Interviewer: The target is an SCP2 domain-containing protein from Candidatus Lokiarchaeota archaeon.

Target sequence: MVDMKLASEVKGLRDKGFGDDPKLVLKIFELMKQASAEIDDLQEELEDIDEFVGQMVVEDKDFKWWVKIGDGTFDYGEGESSDPSFTMSGNWETMGGLMSGEMIN

Starting antibody Fv: VH: EVQLQQSGPELVKPGASVKVSCKASGYTSTFYILYWVKQNHGESLEWIAYIIHSYDLPFYNQKFQGKATVTLDKSSSTAFMHLNSLTSEDSAVYYCARKHRGKFFWGQGTLVTVSA VL: QAVVTQESALTTSPGETVTLTCRSSTGAVTEKNKPNWVQEKPDHLFSGLIGVTSNRVPGVPARFSGSLTGDKAVLTITGAQTEDEAIYFCALWYSIDRVFGGGTKLTVL

Structure prediction before any mutation:
Amino acid sequence: MVDMKLASEVKGLRDKGFGDDPKLVLKIFELMKQASAEIDDLQEELEDIDEFVGQMVVEDKDFKWWVKIGDGTFDYGEGESSDPSFTMSGNWETMGGLMSGEMIN
Amino acid sequence: EVQLQQSGPELVKPGASVKVSCKASGYTSTFYILYWVKQNHGESLEWIAYIIHSYDLPFYNQKFQGKATVTLDKSSSTAFMHLNSLTSEDSAVYYCARKHRGKFFWGQGTLVTVSA
Amino acid sequence: QAVVTQESALTTSPGETVTLTCRSSTGAVTEKNKPNWVQEKPDHLFSGLIGVTSNRVPGVPARFSGSLTGDKAVLTITGAQTEDEAIYFCALWYSIDRVFGGGTKLTVL
Repeated sequence: MVDMKLASEVKGLRDKGFGDDPKLVLKIFELMKQASAEIDDLQEELEDIDEFVGQMVVEDKDFKWWVKIGDGTFDYGEGESSDPSFTMSGNWETMGGLMSGEMIN
Repeated sequence: EVQLQQSGPELVKPGASVKVSCKASGYTSTFYILYWVKQNHGESLEWIAYIIHSYDLPFYNQKFQGKATVTLDKSSSTAFMHLNSLTSEDSAVYYCARKHRGKFFWGQGTLVTVSA
Repeated sequence: QAVVTQESALTTSPGETVTLTCRSSTGAVTEKNKPNWVQEKPDHLFSGLIGVTSNRVPGVPARFSGSLTGDKAVLTITGAQTEDEAIYFCALWYSIDRVFGGGTKLTVL
């Protein structure tokens, strides 16, 4: 079941940004995980994705997270992945902007 | 049936930017992954980026990080790819593509020509 | 950077079996490379054939089969048809990239 309070909160985070708290990014990925588990169309599309693991690093905030997408699954976690397919790193201004959709709005 | 309609050809000068659009139709779900592909002069193909439509979440081929930016407008079912700081090496046909139920659906292509 | 190599051109006749190969510059092609085969017909009409290694895309004729043979990925067309005249691309996954081969132009005479 997708948490509708989380969905509303994530919308606010993407509209306004995460302020100085990069850990709030994980709420976006939690919503994606919940939606992927509940929505048949999303499960079907995940089967078409070749699996990868993205490692994200916020260098000026000592914050890391990873995402695993594909082969029918969506998963994420705080910290380091043991076997990342690639690493994306940058300062919080850059990384937060990408996650908030700042360039779109 | 899924259909992808791309914006028309672009003729631009070195150093300029271009924005290619890709509009999806013929499908009711808002979730899917959209791929961007470059077809070089020699007919070789390169993946540029992936974007997850429902999450507006892009992932880039490292070769194109800093060159390409992909975005999504959910209200119009239109994806965009912005290419910056263009050089003659960026002259190519650019495609959007979508995999759905094991099939790839390709846009018609957008020719970008960078000419002094 | 990894290079994916395919035959540039092959010629066959209707009813014959033809084999297209896909090689990696980094070594043997394995399941981790998730070999993918795509057909391009005139006017840039792309269609998926094999999603991963041997996994035929729904609706693709049974004469198309994919496999790993020796050090390479292979697309086999058993009993080629005149409508199979096309360019066939393979793509290999290298953990952070998908790399296309240069494509094989198949002529059916």

Designer: All structures and binding effects here are predicted by a model, and none is an experimental result.

Interviewer: Numbering sequentially along each chain, heavy (HC) and light (LC), we begin with asparagine in place of HC Tyr27, glutamine for HC Phe31, phenylalanine for HC Tyr55 and methionine for HC Leu57. What happens?

Designer: This is predicted to bind worse than the starting design, which stays the running best. Neither can be placed reliably on the target, so contacts cannot explain the difference.

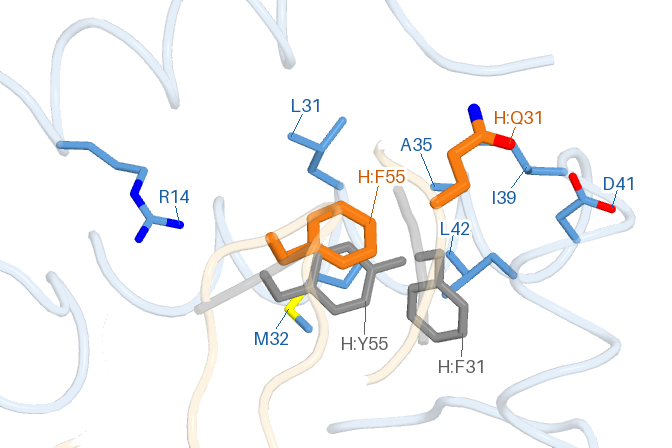
Phenylalanine for HC Tyr55 and glutamine for HC Phe31 with target Met32, Ile39 and Leu42; old side chains are gray, new ones orange and target residues blue. Dashes in these pictures mark polar contacts in a single prediction; the text goes by what most predictions agree on, which may be fewer bonds.

Interviewer: What about asparagine in place of HC Tyr27, leucine for HC Ser29 and glutamate for HC Leu57?

Designer: Predicted affinity falls. CDR-H2 gains a negative charge against an already acidic target, but with the docking uncertain, repulsion is only a guess.

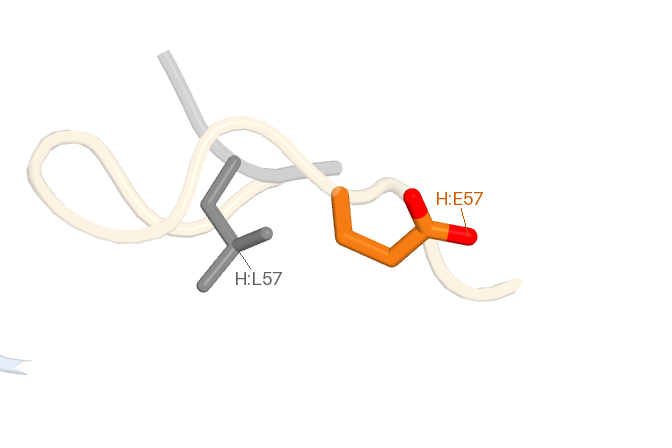
Glutamate for HC Leu57, with the old binder overlaid on the new pose and no target residue close enough to draw.

Interviewer: And asparagine in place of HC Tyr32, arginine for HC Ser54, threonine for HC Lys99 and serine for HC His100?

Designer: That scores below the running best. All three HC loops change, and no dependable binding mode emerges.

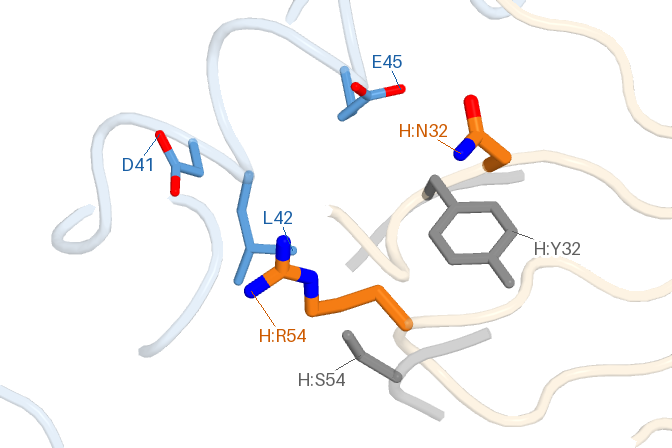
Arginine for HC Ser54 and asparagine for HC Tyr32, with target Asp41, Leu42 and Glu45.

Interviewer: The next round has arginine in place of HC Tyr55, tyrosine for HC Phe59 and proline for HC Arg101.

Designer: These are expected to hurt. Proline restricts the CDR-H3 backbone and removes a hydrogen-bond donor, though the model is too unsure of the complex to show whether that matters.

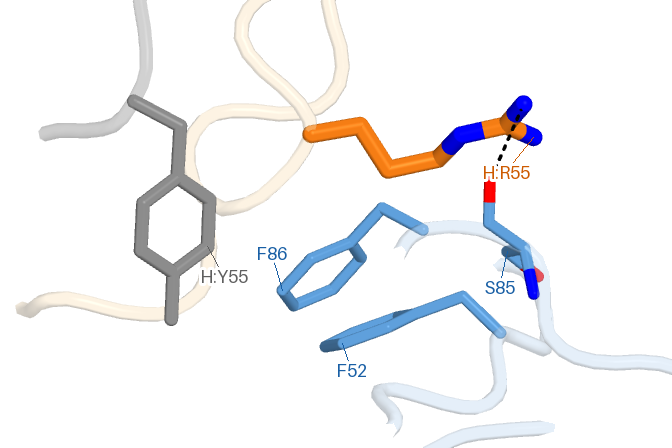
Arginine for HC Tyr55 with target Phe52, Ser85 and Phe86, the old binder overlaid on the new pose.

Interviewer: How about glutamate in place of HC Tyr35, leucine for HC Ile52, serine for HC Phe59 and tyrosine for LC Trp93?

Designer: The set is predicted to diminish binding. It gives up considerable aromatic surface, and the antibody's placement stays unresolved.

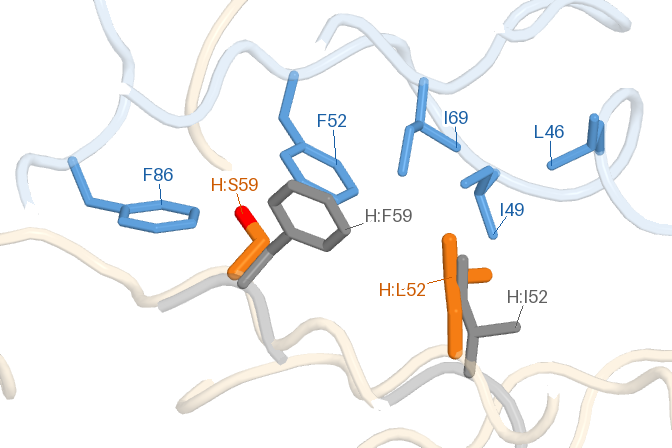
Serine for HC Phe59 and leucine for HC Ile52 with target Ile49, Phe52 and Phe86, the old binder overlaid on the new pose.

Interviewer: Suppose we have tryptophan in place of HC Ile33, aspartate for HC Phe59 and arginine for HC Gly102.

Designer: It is predicted to bind worse. CDR-H1 gets bulkier, CDR-H2 swaps a ring for a charge and CDR-H3 loses a flexible glycine, with no trustworthy contacts to tell their effects apart.

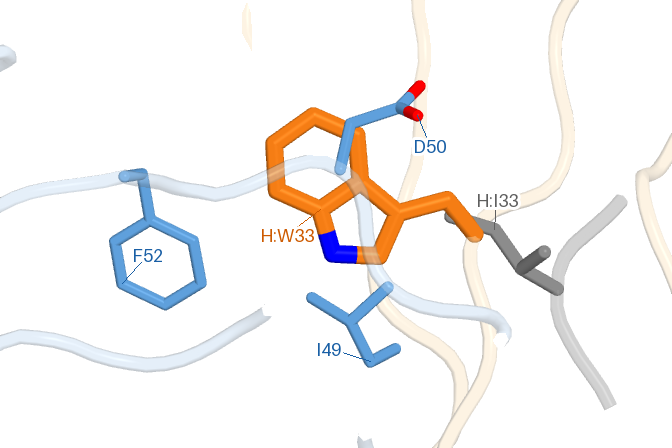
Tryptophan for HC Ile33 with target Ile49, Asp50 and Phe52, the old binder overlaid on the new pose.

Interviewer: What does histidine in place of HC Arg98 do, with leucine for LC Ile96?

Designer: Predicted affinity drops. The CDR-L3 mutation is conservative, while the other largely removes a charge at the base of CDR-H3. The docking remains doubtful.

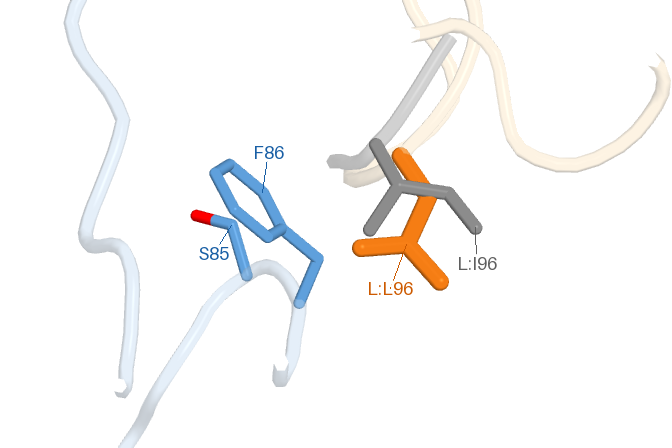
Leucine for LC Ile96, with target Ser85 and Phe86.

Interviewer: Then comes methionine in place of HC Ile52, tyrosine for HC Phe59, lysine for LC Trp93 and tyrosine for LC Ser95.

Designer: This variant scores below the running best. Reshaping CDR-H2 and CDR-L3 this way yields no credible interface to interpret.

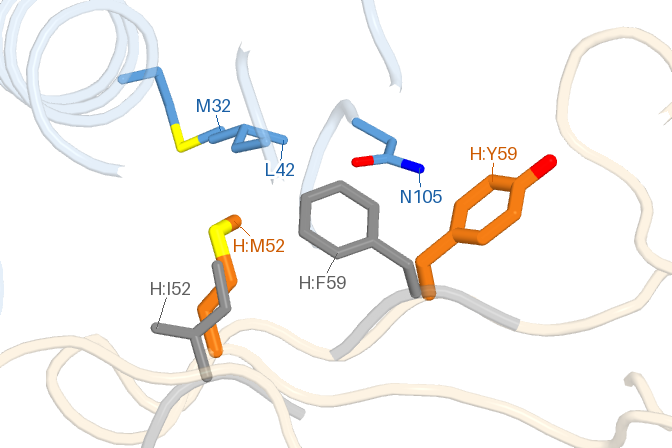
Tyrosine for HC Phe59 and methionine for HC Ile52 with target Met32, Leu42 and Asn105, the old binder overlaid on the new pose.

Interviewer: And asparagine in place of HC Ser29, arginine for HC Phe31 and histidine for LC Ser95?

Designer: They are expected to hurt. Arginine could in principle pair with a target carboxylate, but no reliable arrangement appears.

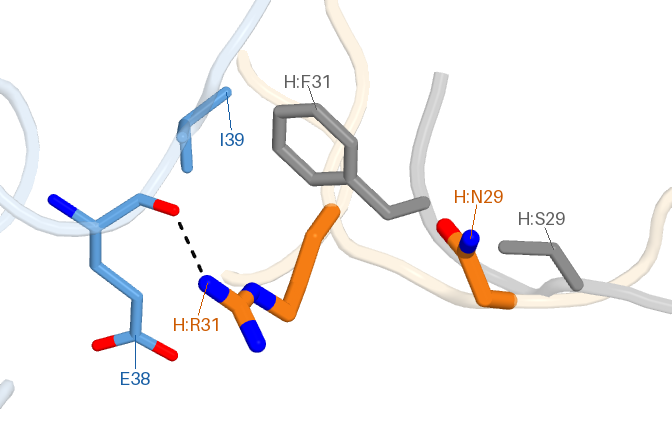
Arginine for HC Phe31 and asparagine for HC Ser29 with target Glu38 and Ile39, the old binder overlaid on the new pose.

Interviewer: What about tyrosine in place of HC Phe31, valine for HC Ser54, phenylalanine for HC Tyr55 and asparagine for LC Asp97?

Designer: Together they are predicted to diminish binding. CDR-H1 gains a hydroxyl and CDR-H2 loses two, but the orientation is too uncertain to assign a cause.

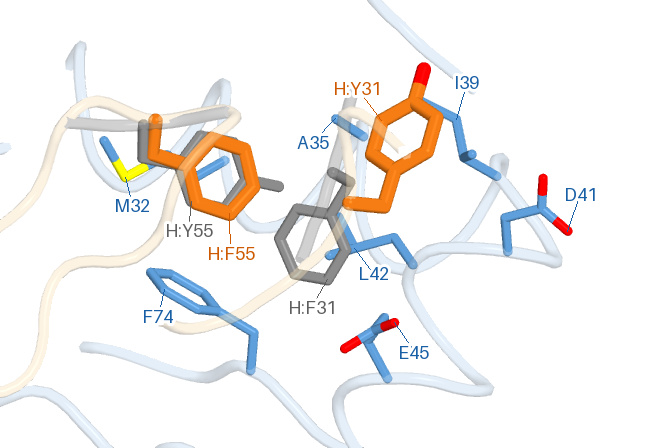
Phenylalanine for HC Tyr55 and tyrosine for HC Phe31, with target Met32, Leu42 and Glu45.

Interviewer: Now phenylalanine in place of HC Tyr55, paired with glycine for HC Arg98.

Designer: Predicted affinity falls, again without a settled complex. Every set containing that phenylalanine has lost, although it never appears alone.

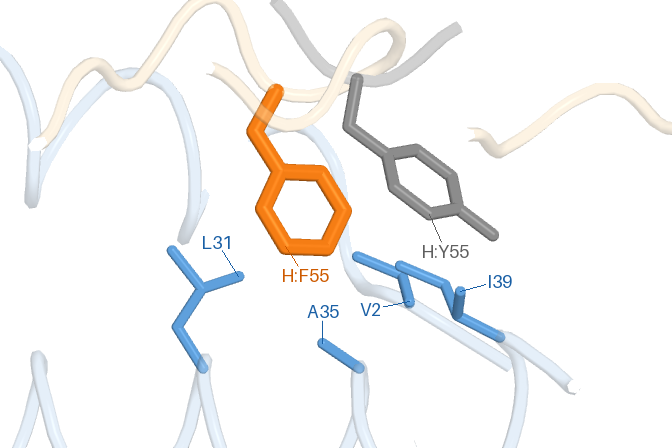
Phenylalanine for HC Tyr55 with target Leu31, Ala35 and Ile39, the old binder overlaid on the new pose.

Interviewer: How does tryptophan in place of HC Phe31 fare, with arginine for HC Ile52?

Designer: The pair is predicted to bind worse, so the start is still the running best. Both side chains grow, but there are no firm contacts to explain the loss.

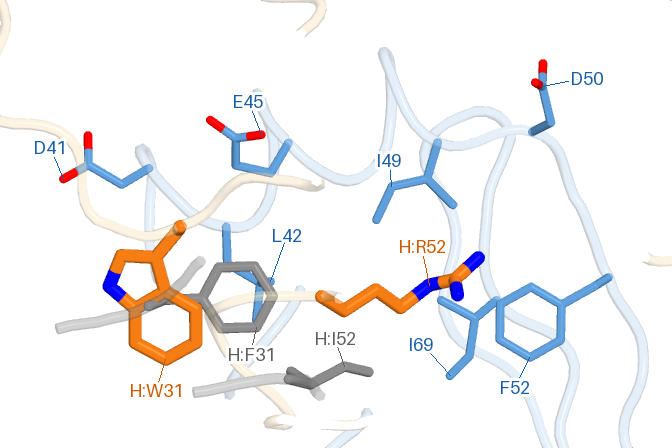
Tryptophan for HC Phe31 and arginine for HC Ile52, with target Glu45, Ile49 and Phe52.

Interviewer: And valine in place of HC Phe31, phenylalanine for HC Tyr50 and serine for LC Trp93?

Designer: Predicted affinity rises sharply, and this becomes the running best. The previously unplaced antibody now has a defined site. In CDR-H1, HC Val31 rests against Asp41, Glu44 and Glu45 on a target helix. In CDR-H2, HC Phe50 meets target Phe52, a strand residue. In CDR-L3, LC Ser93 sits against target Asp50 and hydrogen-bonds to it.

Interviewer: Why might that chemistry suit the site?

Designer: Phenylalanine offers an aromatic partner with no hydroxyl to bury, and serine offers a carboxylate a small hydrogen-bond donor. Less bulk may also let the loops approach. These are inferences, and no single mutation can take the credit.

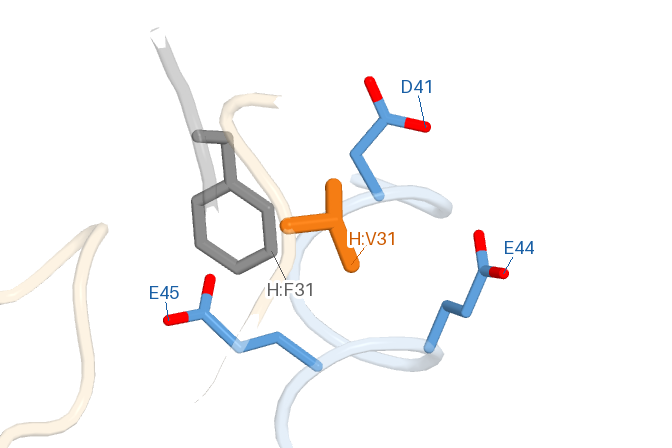
Valine for HC Phe31 with target Asp41, Glu44 and Glu45, the old binder overlaid on the new pose.

Interviewer: On that design, what about tyrosine in place of HC Leu57 and lysine for LC Ser95?

Designer: They are expected to help, and both carry forward. HC Leu57 contacts only target Met32, whereas tyrosine also reaches target Phe29 and Met99. LC Ser95 hydrogen-bonds to target Ser85 and the backbone of target Glu51. Lysine instead lies along target Phe52 and Ser85, and its backbone bonds to target Asp50. Broader packing may explain the gain.

The antibody also shifts. HC Val31 picks up target Leu42, HC Tyr55 hydrogen-bonds to target Ser36, and the HC Asp56 backbone bonds to target Arg14. Meanwhile HC Val31 leaves target Glu45, and HC Ile52 leaves target Glu45 and Ile49.

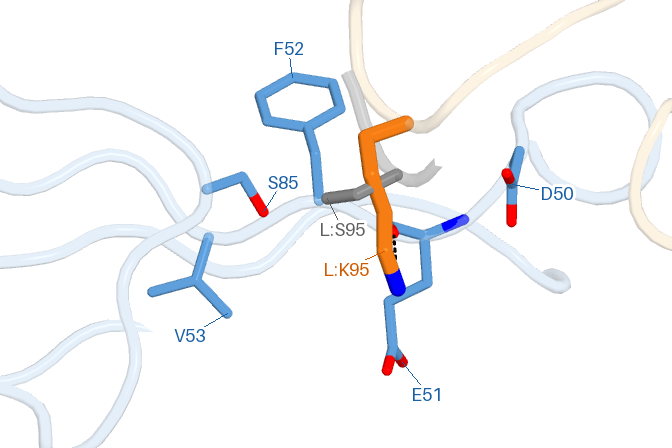
Lysine for LC Ser95, with target Asp50, Glu51, Phe52 and Ser85.

Interviewer: Next is isoleucine in place of HC Val31, leucine for HC Phe50, glutamate for HC Tyr55 and arginine for LC Tyr94.

Designer: This scores far below the running best and is dropped. The model can no longer locate the antibody with confidence. In the running best, HC Val31 touches target Asp41 and Leu42, HC Phe50 meets target Phe52, and LC Tyr94 only grazes target Asp50. HC Tyr55 nestles against target Met32, Leu42 and Phe74, with hydrogen bonds to target Ser36 and, through its backbone, target Arg14. Putting a charge in that hydrophobic patch is a plausible cause, as is losing the HC Phe50 ring, but neither is isolated.

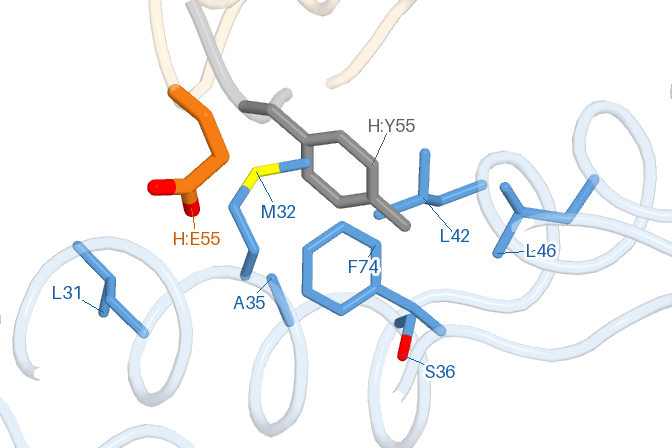
Glutamate for HC Tyr55, with target Met32, Ser36, Leu42 and Phe74.

Interviewer: What about tyrosine in place of HC Val31, leucine for HC Tyr57, tryptophan for HC His100 and histidine for LC Asn33?

Designer: These are predicted to boost binding, giving a new running best. HC Tyr31 keeps valine's contacts with target Asp41 and Leu42 and adds target Ile39 and Glu45. HC Leu57 returns to touching only target Met32. HC His100 hydrogen-bonds to target Asp41 and leans on target Glu45, while tryptophan merely brushes target Asp48. Neither residue at LC position 33 makes lasting contact.

Elsewhere, the HC Tyr32 backbone bonds to target Glu45, and HC Ile52 gains target Glu45 and Leu46. HC Ser54 loses target Leu42, and the bonds to target Ser36 and Arg14 disappear. Better coverage of the helix may outweigh the losses. Yet HC Tyr31 also appears in an earlier losing set, so any benefit probably depends on context.

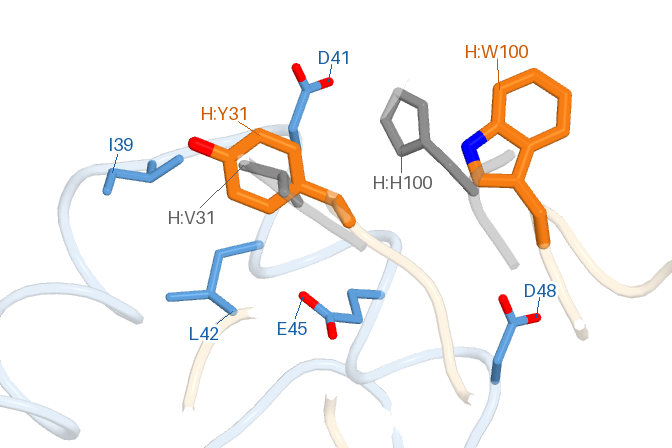
Tyrosine for HC Val31 and tryptophan for HC His100, with target Ile39, Asp41, Leu42, Glu45 and Asp48.

Interviewer: Which design is best overall?

Designer: That last one, which has a confidently modelled interface and is predicted to bind far better than the start. It carries HC Tyr31, Phe50 and Trp100, and LC His33, Ser93 and Lys95.

Final sequence: VH: EVQLQQSGPELVKPGASVKVSCKASGYTSTYYILYWVKQNHGESLEWIAFIIHSYDLPFYNQKFQGKATVTLDKSSSTAFMHLNSLTSEDSAVYYCARKWRGKFFWGQGTLVTVSA VL: QAVVTQESALTTSPGETVTLTCRSSTGAVTEKHKPNWVQEKPDHLFSGLIGVTSNRVPGVPARFSGSLTGDKAVLTITGAQTEDEAIYFCALSYKIDRVFGGGTKLTVL

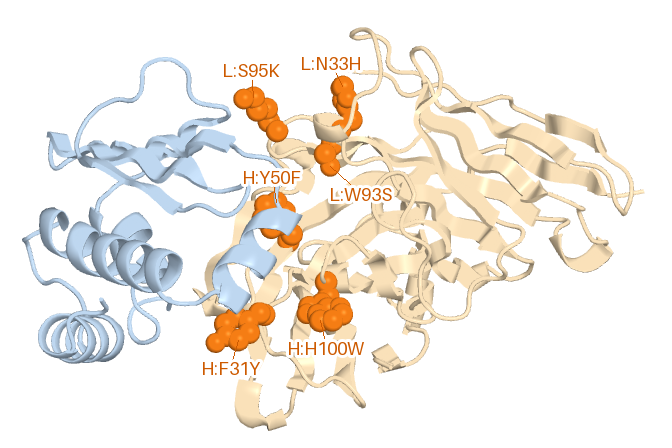
The whole final complex, with the target pale blue, the binder pale orange and side chains that differ from the start as orange spheres.

Interviewer: So what does this target want from a binder?

Designer: The predictions favor nonpolar side chains over its hydrophobic patches. HC Phe50, HC Phe59 and LC Ile96 gather around target Phe52, the latter two also reaching target Phe86. HC Ile52 covers target Leu46, Ile49 and Ile69. Tyrosine suits HC position 55, against target Met32, Leu42 and Phe74, and in this setting HC position 31, along the helix.

For the acidic stretch, they favor hydrogen-bond donors and well-placed lysines. Target Glu45 bonds to the HC Ser54 side chain and the backbones of HC Tyr32, His53 and Ser54. Target Asp48 engages HC Lys99 and the backbones of HC Arg101 and Gly102. Target Asp50 takes a hydrogen bond from LC Ser93, and LC Lys34 forms salt bridges with it and target Asp71.

With the caveat that mutations always come in groups, the predictions argue against charge at HC positions 52 and 55, giving up the rings at HC positions 50 and 59, and a bulky residue at LC position 93.